The binder covers a largely helical surface of a Fido domain-containing protein from Bacillales, where hydrophobic side chains lie among charged ones.

Target sequence: MSPFFLTAEMAILINHKVILEHSADEQTGVKDHTLLDSALKRPQQSLFGEDAYPSVHGKAASLLESLAQNHAFYNANKRTALMCTAVFFRYNGYHMRFSSPQVEEDFIVDVVNHRYSLDEIAALLEQNTFIP

Starting minibinder, 65 residues: MTAEERRRRRAAFYDDPDPGENSTWTSEYRDRVVDEVIEAISNGEGLDALDDETRALLEKLLAAR

Predicted structure:
Amino acid sequence: MSPFFLTAEMAILINHKVILEHSADEQTGVKDHTLLDSALKRPQQSLFGEDAYPSVHGKAASLLESLAQNHAFYNANKRTALMCTAVFFRYNGYHMRFSSPQVEEDFIVDVVNHRYSLDEIAALLEQNTFIP
Amino acid sequence: MTAEERRRRRAAFYDDPDPGENSTWTSEYRDRVVDEVIEAISNGEGLDALDDETRALLEKLLAAR
């Protein structure tokens, strides 16, 4: 099966949509294109000839962490990271579902505050995804 | 967690010091937006759904590659 990876076009569209839903006057768009490219390519990174993140959840964690923490967008980096990750899961056969909005909000704020290792992020994503 | 702490966490999530009293980031909302994004991308409507300013920025980004 060919792996799916998000493109910059997808991420920019997502950033635009999440900003319009909450605060239409926030600046949309990419602040740092190099950081965006880096975040989007991280899931397919290889180390010493091996896939750095072999599992879907490890790939998702790498994407989420980089988008949330790297500030590639002017605004809505946390919301954009979550939505990109949800889209990534959908294309990989999973649905992302947290038990409440508060749990999801707290999760991404804690990611940005460096409260979790990457392995912990992947485990939390695994606990909050399912095959429909 | 106190109501004030809950509000502070919401403010951090939205990057908005006055985020309102209720979360709008529900599973229903997230699933709807995900479905809309996937549909737009699958139909080739992604670029057409963007305003002219955002489309121009995306085109410059792609051309710079």

All structures and binding effects here come from computation, not experiment. Each mutant is built on the running best and compared with it, and its swaps carry forward only if it ranks better. Swapped residues belong to the binder, and the partners they touch belong to the target.

Problem: What do Ser27Asp, Val37Phe and Ala49Phe do? Ser27 grazes Arg97 and Phe98, Val37 rests on Ile14 and Lys17, and Ala49 has no lasting partner.

Solution: The mutant ranks better and becomes the running best. In helix 2, Asp27 hydrogen-bonds to the Phe98 backbone and Phe37 meets Met10, Leu13, Ile14 and Val87. Loop residue Phe49 reaches Lys17. Fuller hydrophobic coverage probably helps, though no swap is tested alone.

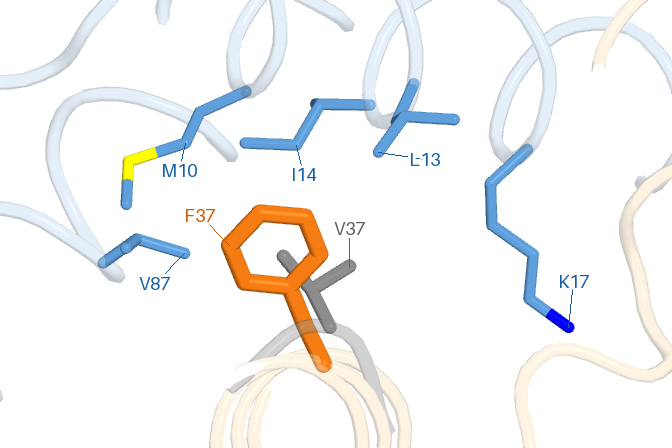
Val37Phe, with the old side chain gray, the new one orange, and target Met10, Leu13, Ile14, Lys17 and Val87 blue. Only one of the repeated predictions is pictured each time, with dashes for its possible hydrogen bonds; some don't hold up in repeat predictions, and the text doesn't count them.

Problem: How do Ser23Glu, Arg30Val and Leu61Asn fare? Ser23 hydrogen-bonds to Gln102 and Glu105, Arg30 engages Glu104 and the Met96 backbone, and Leu61 touches Glu9.

Solution: Predicted binding is reduced. Glu23 keeps only Gln102, Val30 touches Met83, and Asn61 meets Ile12. Valine cannot replace arginine's salt bridge or hydrogen bond, a likely cost.

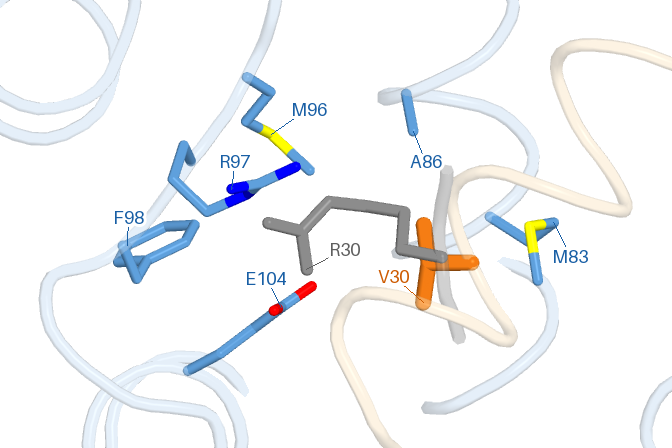
Arg30Val beside target Met83, Met96 and Glu104.

Problem: What follows from Thr54Ser, Leu58Val and Leu61Glu in helix 3? The old residues contact His16, Leu13 and Glu9, respectively.

Solution: This mutant is predicted to bind more tightly, and its swaps stay. Ser54 loses a hydrogen bond to His16, but Glu61 bonds to both His16 and the Val30 backbone, while Val58 lies against Ile12 and His16. Glutamate may satisfy polar groups that leucine cannot.

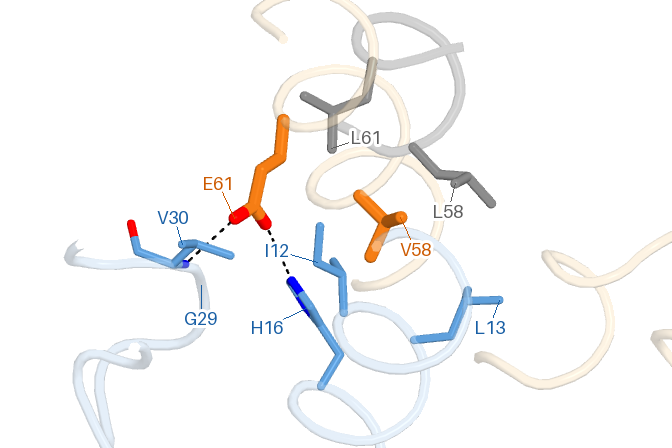
Leu61Glu and Leu58Val near target Ile12, His16 and Val30, with the old binder overlaid on the new pose.

Problem: Binder Tyr29 touches Glu21 and Met83, Val34 touches Ala86, Val87 and Arg90, and Arg65 engages His33 and Asp37. What happens with Tyr29His, Val34Gln and Arg65Lys?

Solution: The mutant ranks worse. His29 keeps both partners, but Gln34 gives up Val87 while bonding to Arg90, and Lys65 lacks the Asp37 salt bridge. Either loss could contribute.

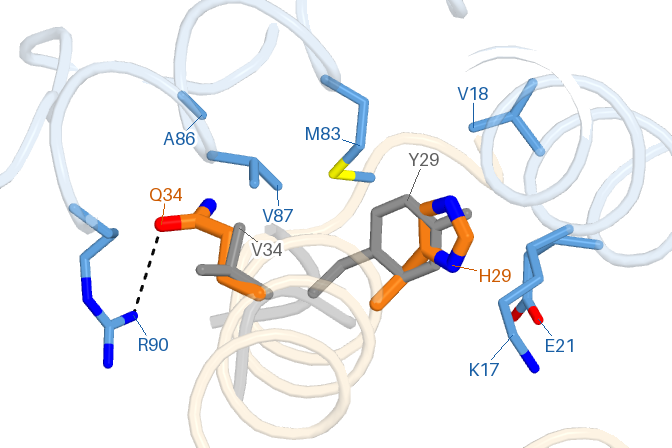
Val34Gln and Tyr29His with target Glu21, Met83, Val87 and Arg90.

Problem: What about Asp16Leu and Phe37Ala? Asp16 hydrogen-bonds to His22, and Phe37 covers the hydrophobic patch around Ile14.

Solution: Weaker binding is predicted. Leu16 finds no steady partner, and Ala37 scarcely reaches Ile14 and Val87. A methyl group probably leaves the patch underfilled.

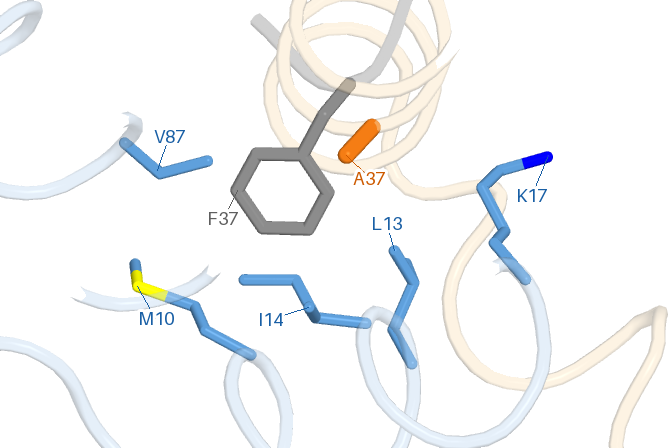
Phe37Ala facing target Met10, Leu13, Ile14 and Val87.

Problem: In the binder's loops, Asp15 pairs with Lys78 and Gly46 brushes Leu13. What do Asp15Glu and Gly46Pro change?

Solution: Predicted binding is improved, giving a new running best. Glu15 forms a salt bridge with Arg79 and bonds to the Ala76 backbone, despite nearing acidic Glu26. Its extra reach may help. Pro46 makes little contact but could stiffen its loop.

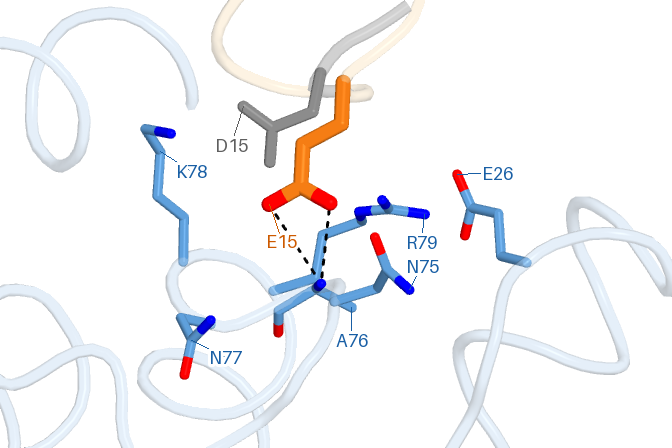
Asp15Glu among target Glu26, Ala76, Lys78 and Arg79.

Problem: How do Ala12Gln, Asp27Tyr and Tyr29Lys compare? Ala12's backbone bonds to Lys78, Asp27 to the Phe98 backbone, and Tyr29 to Glu21 while leaning on His22 and Met83.

Solution: The mutant ranks far worse. Gln12 adds Val109 and Asn113, and Tyr27 adds Ser100 and Pro101, but Lys29 only skims Glu21. Losing the ring at binder position 29 may outweigh the additions.

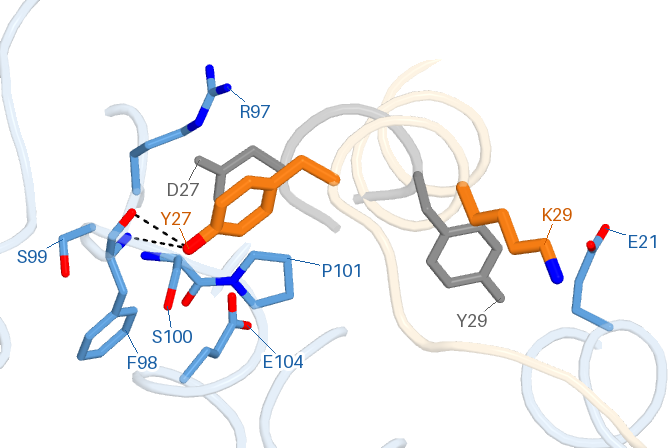
Asp27Tyr and Tyr29Lys with target Glu21, Arg97, Phe98 and Pro101.

Problem: What results from Arg9Lys, Tyr14Gln and Ile41Trp? Arg9 pairs with Asp106 and Asp110, Tyr14 contacts His22, Arg79 and Glu105, and Ile41 grazes Met10 and Tyr91.

Solution: Predicted binding is reduced. Lys9 loses the Asp106 salt bridge and Gln14 hardly meets the target. Trp41 gains Glu9, Met10 and Leu13, apparently too little to offset the losses in helix 1.

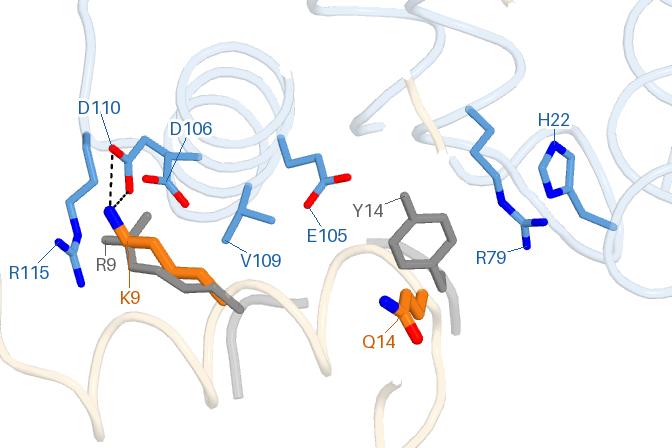
Arg9Lys and Tyr14Gln near target His22, Arg79, Asp106 and Asp110.

Problem: Binder Glu15 engages Ala76 and Arg79, and Phe37 spans the hydrophobic patch. What do Glu15Tyr and Phe37Val do?

Solution: The mutant is predicted to bind far more weakly. The binder shifts, Tyr15 offers only a backbone bond to Lys78, and Val37 misses Met10 and Val87. Lost charge pairing and thinner packing may both count.

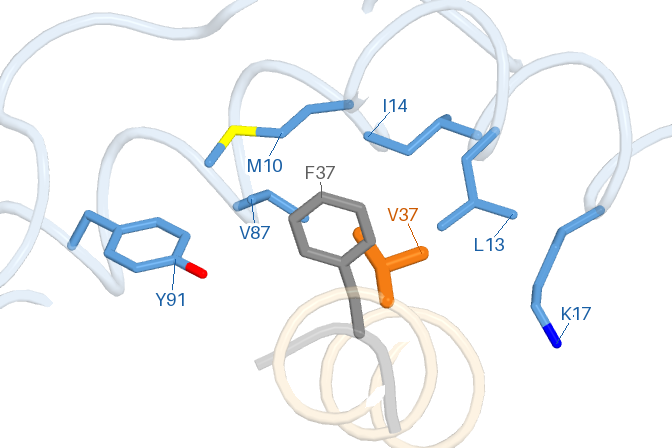
Phe37Val against target Met10, Leu13, Ile14, Lys17 and Val87.

Problem: And if Phe37Val, on that same patch, comes with Glu61Leu? Glu61 bonds to His16 and the Val30 backbone.

Solution: This pair ranks far worse. Val37 again misses Met10, and Leu61 touches Ala8 and His33 without glutamate's hydrogen bonds. Both sites plausibly suffer.

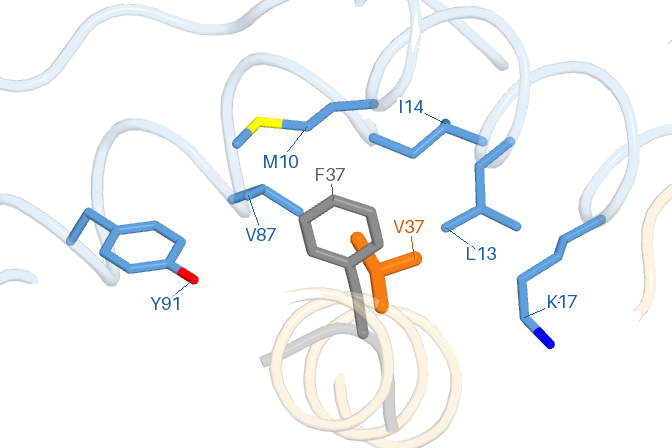
Phe37Val with target Met10, Ile14, Lys17 and Val87.

Problem: What comes of Glu15Gly, Phe37Leu and Phe49Gln? Glu15 pairs with Arg79, while both phenylalanines press on Leu13 and Ile14.

Solution: Predicted binding is greatly reduced. Gly15 has no salt bridge, Leu37 loses Met10, and Gln49 only hydrogen-bonds to Lys17. Removing both rings probably uncovers part of the patch.

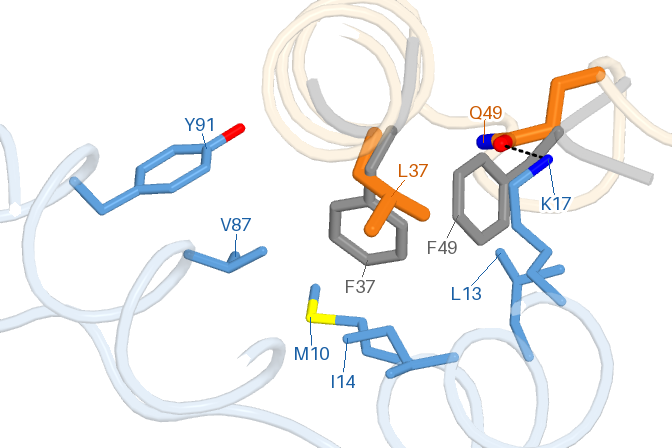
Phe37Leu and Phe49Gln over target Met10, Leu13, Ile14 and Lys17.

Problem: How does helix 1 take Ala12Asp and Phe13Arg? Ala12's backbone bonds to Lys78, and Phe13 nestles among Arg79, Leu82, Glu105 and Ile108.

Solution: The mutant ranks worse. Neither new residue holds a contact, and binder Tyr14 loses His22 and Arg79. Arginine seems ill suited to a partly hydrophobic site beside target Arg79, though Asp12 may contribute.

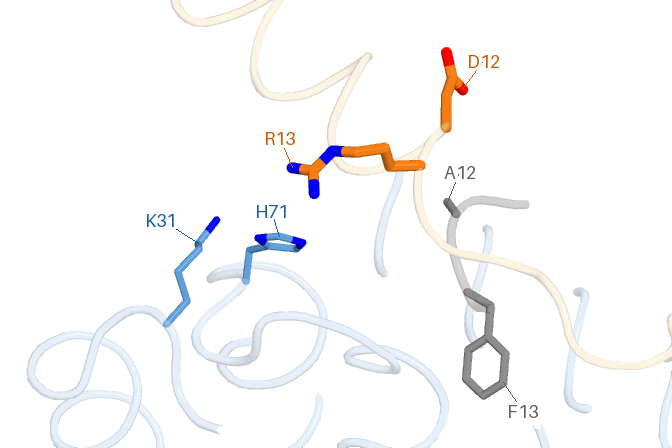
Phe13Arg and Ala12Asp with target Lys31 and His71, the old binder superimposed on the new pose.

Problem: Binder Asp27 bonds to the Phe98 backbone, and Asp35 pairs with Arg90. What is the effect of Asp27Ala and Asp35His?

Solution: Predicted binding is about unchanged, so the running best stands. Both interactions vanish, although Ala27 still touches Arg97. They may be dispensable, or relief of repulsion from target Glu104 may compensate.

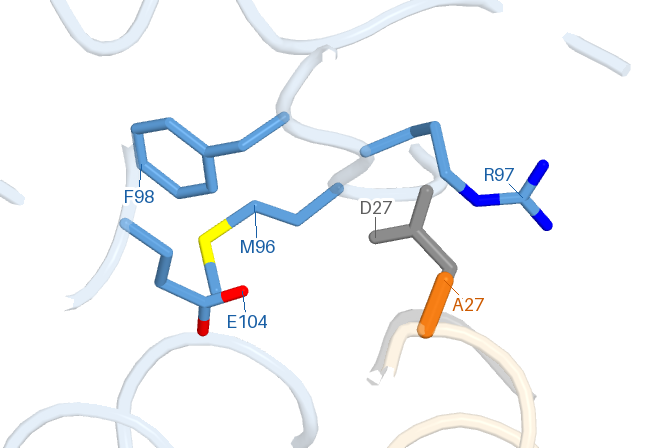
Asp27Ala beside target Arg97, Phe98 and Glu104.

Problem: What happens with Arg6Ile, Phe13Tyr and Pro46Leu? Arg6 pairs with Asp106, Phe13 sits against Leu82 and Ile108, and Pro46 brushes Glu9 and Leu13.

Solution: Much weaker binding is predicted. Ile6 loses the salt bridge, Tyr13 keeps its packing but loses a backbone bond to Arg79, and Leu46 meets Leu13. The added hydroxyl may fit poorly, but the contacts do not clearly explain so large a drop.

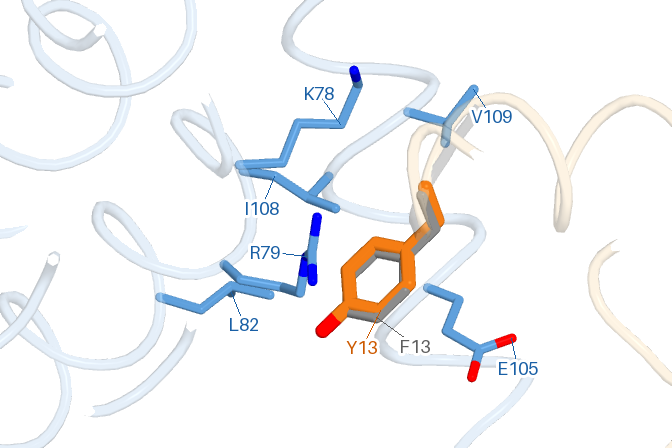
Phe13Tyr among target Arg79, Leu82, Glu105 and Ile108.

Problem: How do Pro46Gly and Glu61Leu fare? Pro46 grazes Glu9 and Leu13, while Glu61 bonds to His16 and Val30.

Solution: The mutant ranks worse. Gly46 only skims Leu13, Leu61 has no stable partner, and binder Arg65 loses its bonds to His33 and Asp37. The end of helix 3 probably loosens, and loop flexibility may add a cost.

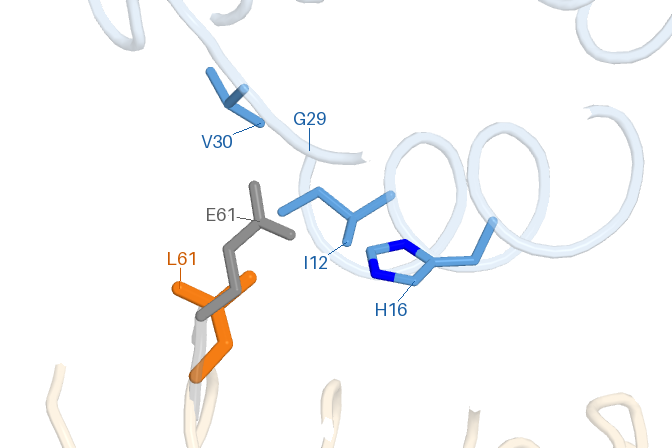
Glu61Leu near target Ile12, His16, Gly29 and Val30.

Problem: What do Tyr14Arg, Asp27Ser and Phe37Trp bring? Tyr14 contacts His22, Arg79 and Glu105, Asp27 bonds to Phe98, and Phe37 occupies the hydrophobic patch.

Solution: Predicted binding is sharply reduced. Trp37 keeps phenylalanine's partners and adds Tyr91, whereas Arg14 and Ser27 make only faint contact. Losing Tyr14 is a plausible cause, so tryptophan's own effect remains open.

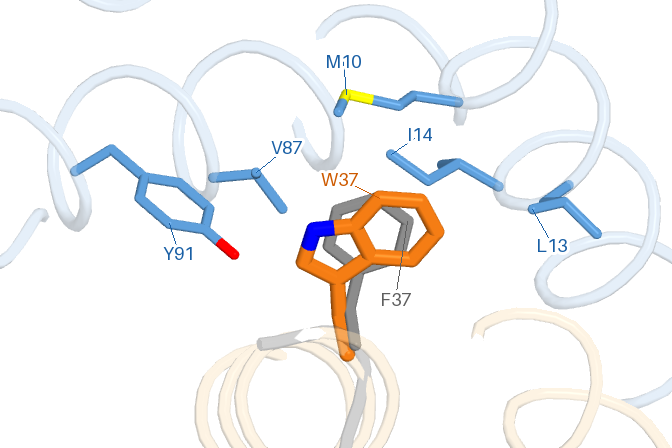
Phe37Trp against target Met10, Leu13, Ile14, Val87 and Tyr91.

Problem: What follows from Phe37Val, Phe49Leu and Glu61Leu? Both rings touch Leu13 and Ile14, and Glu61 bonds to His16 and Val30.

Solution: The mutant ranks far worse. Val37 loses Met10 and Leu13, Leu49 keeps only Leu13, and Leu61 merely grazes Gly29. Reduced packing and missing hydrogen bonds probably combine.

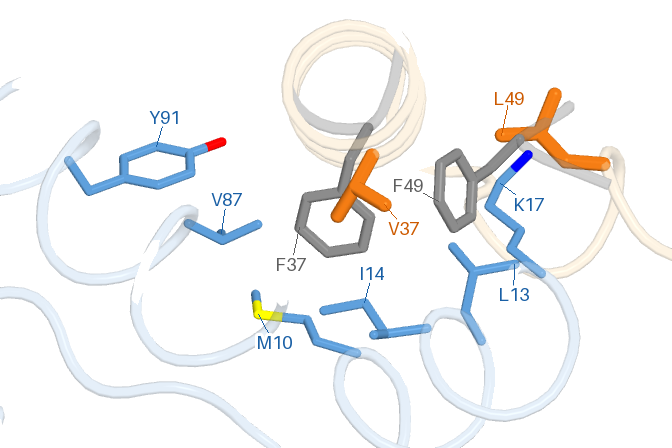
Phe37Val and Phe49Leu with target Met10, Leu13, Ile14 and Lys17.

The overall best carries Asp15Glu, Ser27Asp, Val37Phe, Gly46Pro, Ala49Phe, Thr54Ser, Leu58Val and Leu61Glu. It ranks far better than the start, and its interface is predicted with confidence.

Final sequence: MTAEERRRRRAAFYEDPDPGENSTWTDEYRDRVVDEFIEAISNGEPLDFLDDESRALVEKELAAR

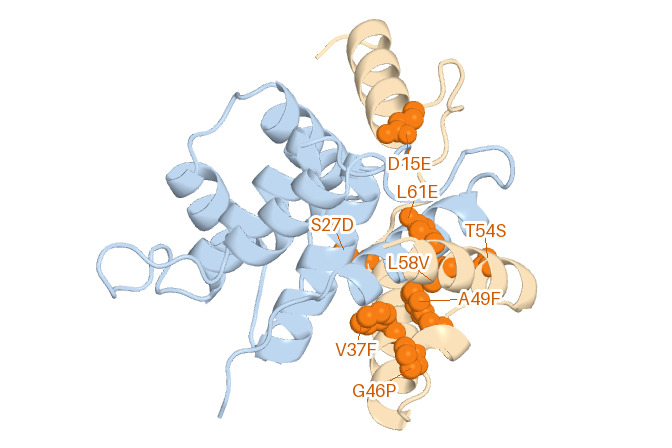
The final complex, with the target pale blue, the binder pale orange, and side chains that differ from the start as orange spheres.

The predictions favor aromatic anchors on the binder: Phe37 and Phe49 over target Leu13 and Ile14, Phe13 against Leu82 and Ile108, and Tyr14 and Tyr29 beside His22. Binder Trp25, never swapped, lies against Val18, Leu82 and Met83, and valines at binder positions 34 and 58 add compact hydrophobic contacts.

Around these, the predictions favor long polar side chains with matching partners: Glu15 for target Arg79, Glu61 for His16 and the Val30 backbone, Arg6 and Arg9 for Asp106, and Arg30 for Glu104. They disfavor smaller side chains at binder positions 37 and 49, charged or polar replacements for the rings, and leucine at 61. Because every mutant combines swaps, each of these single-position preferences is an inference.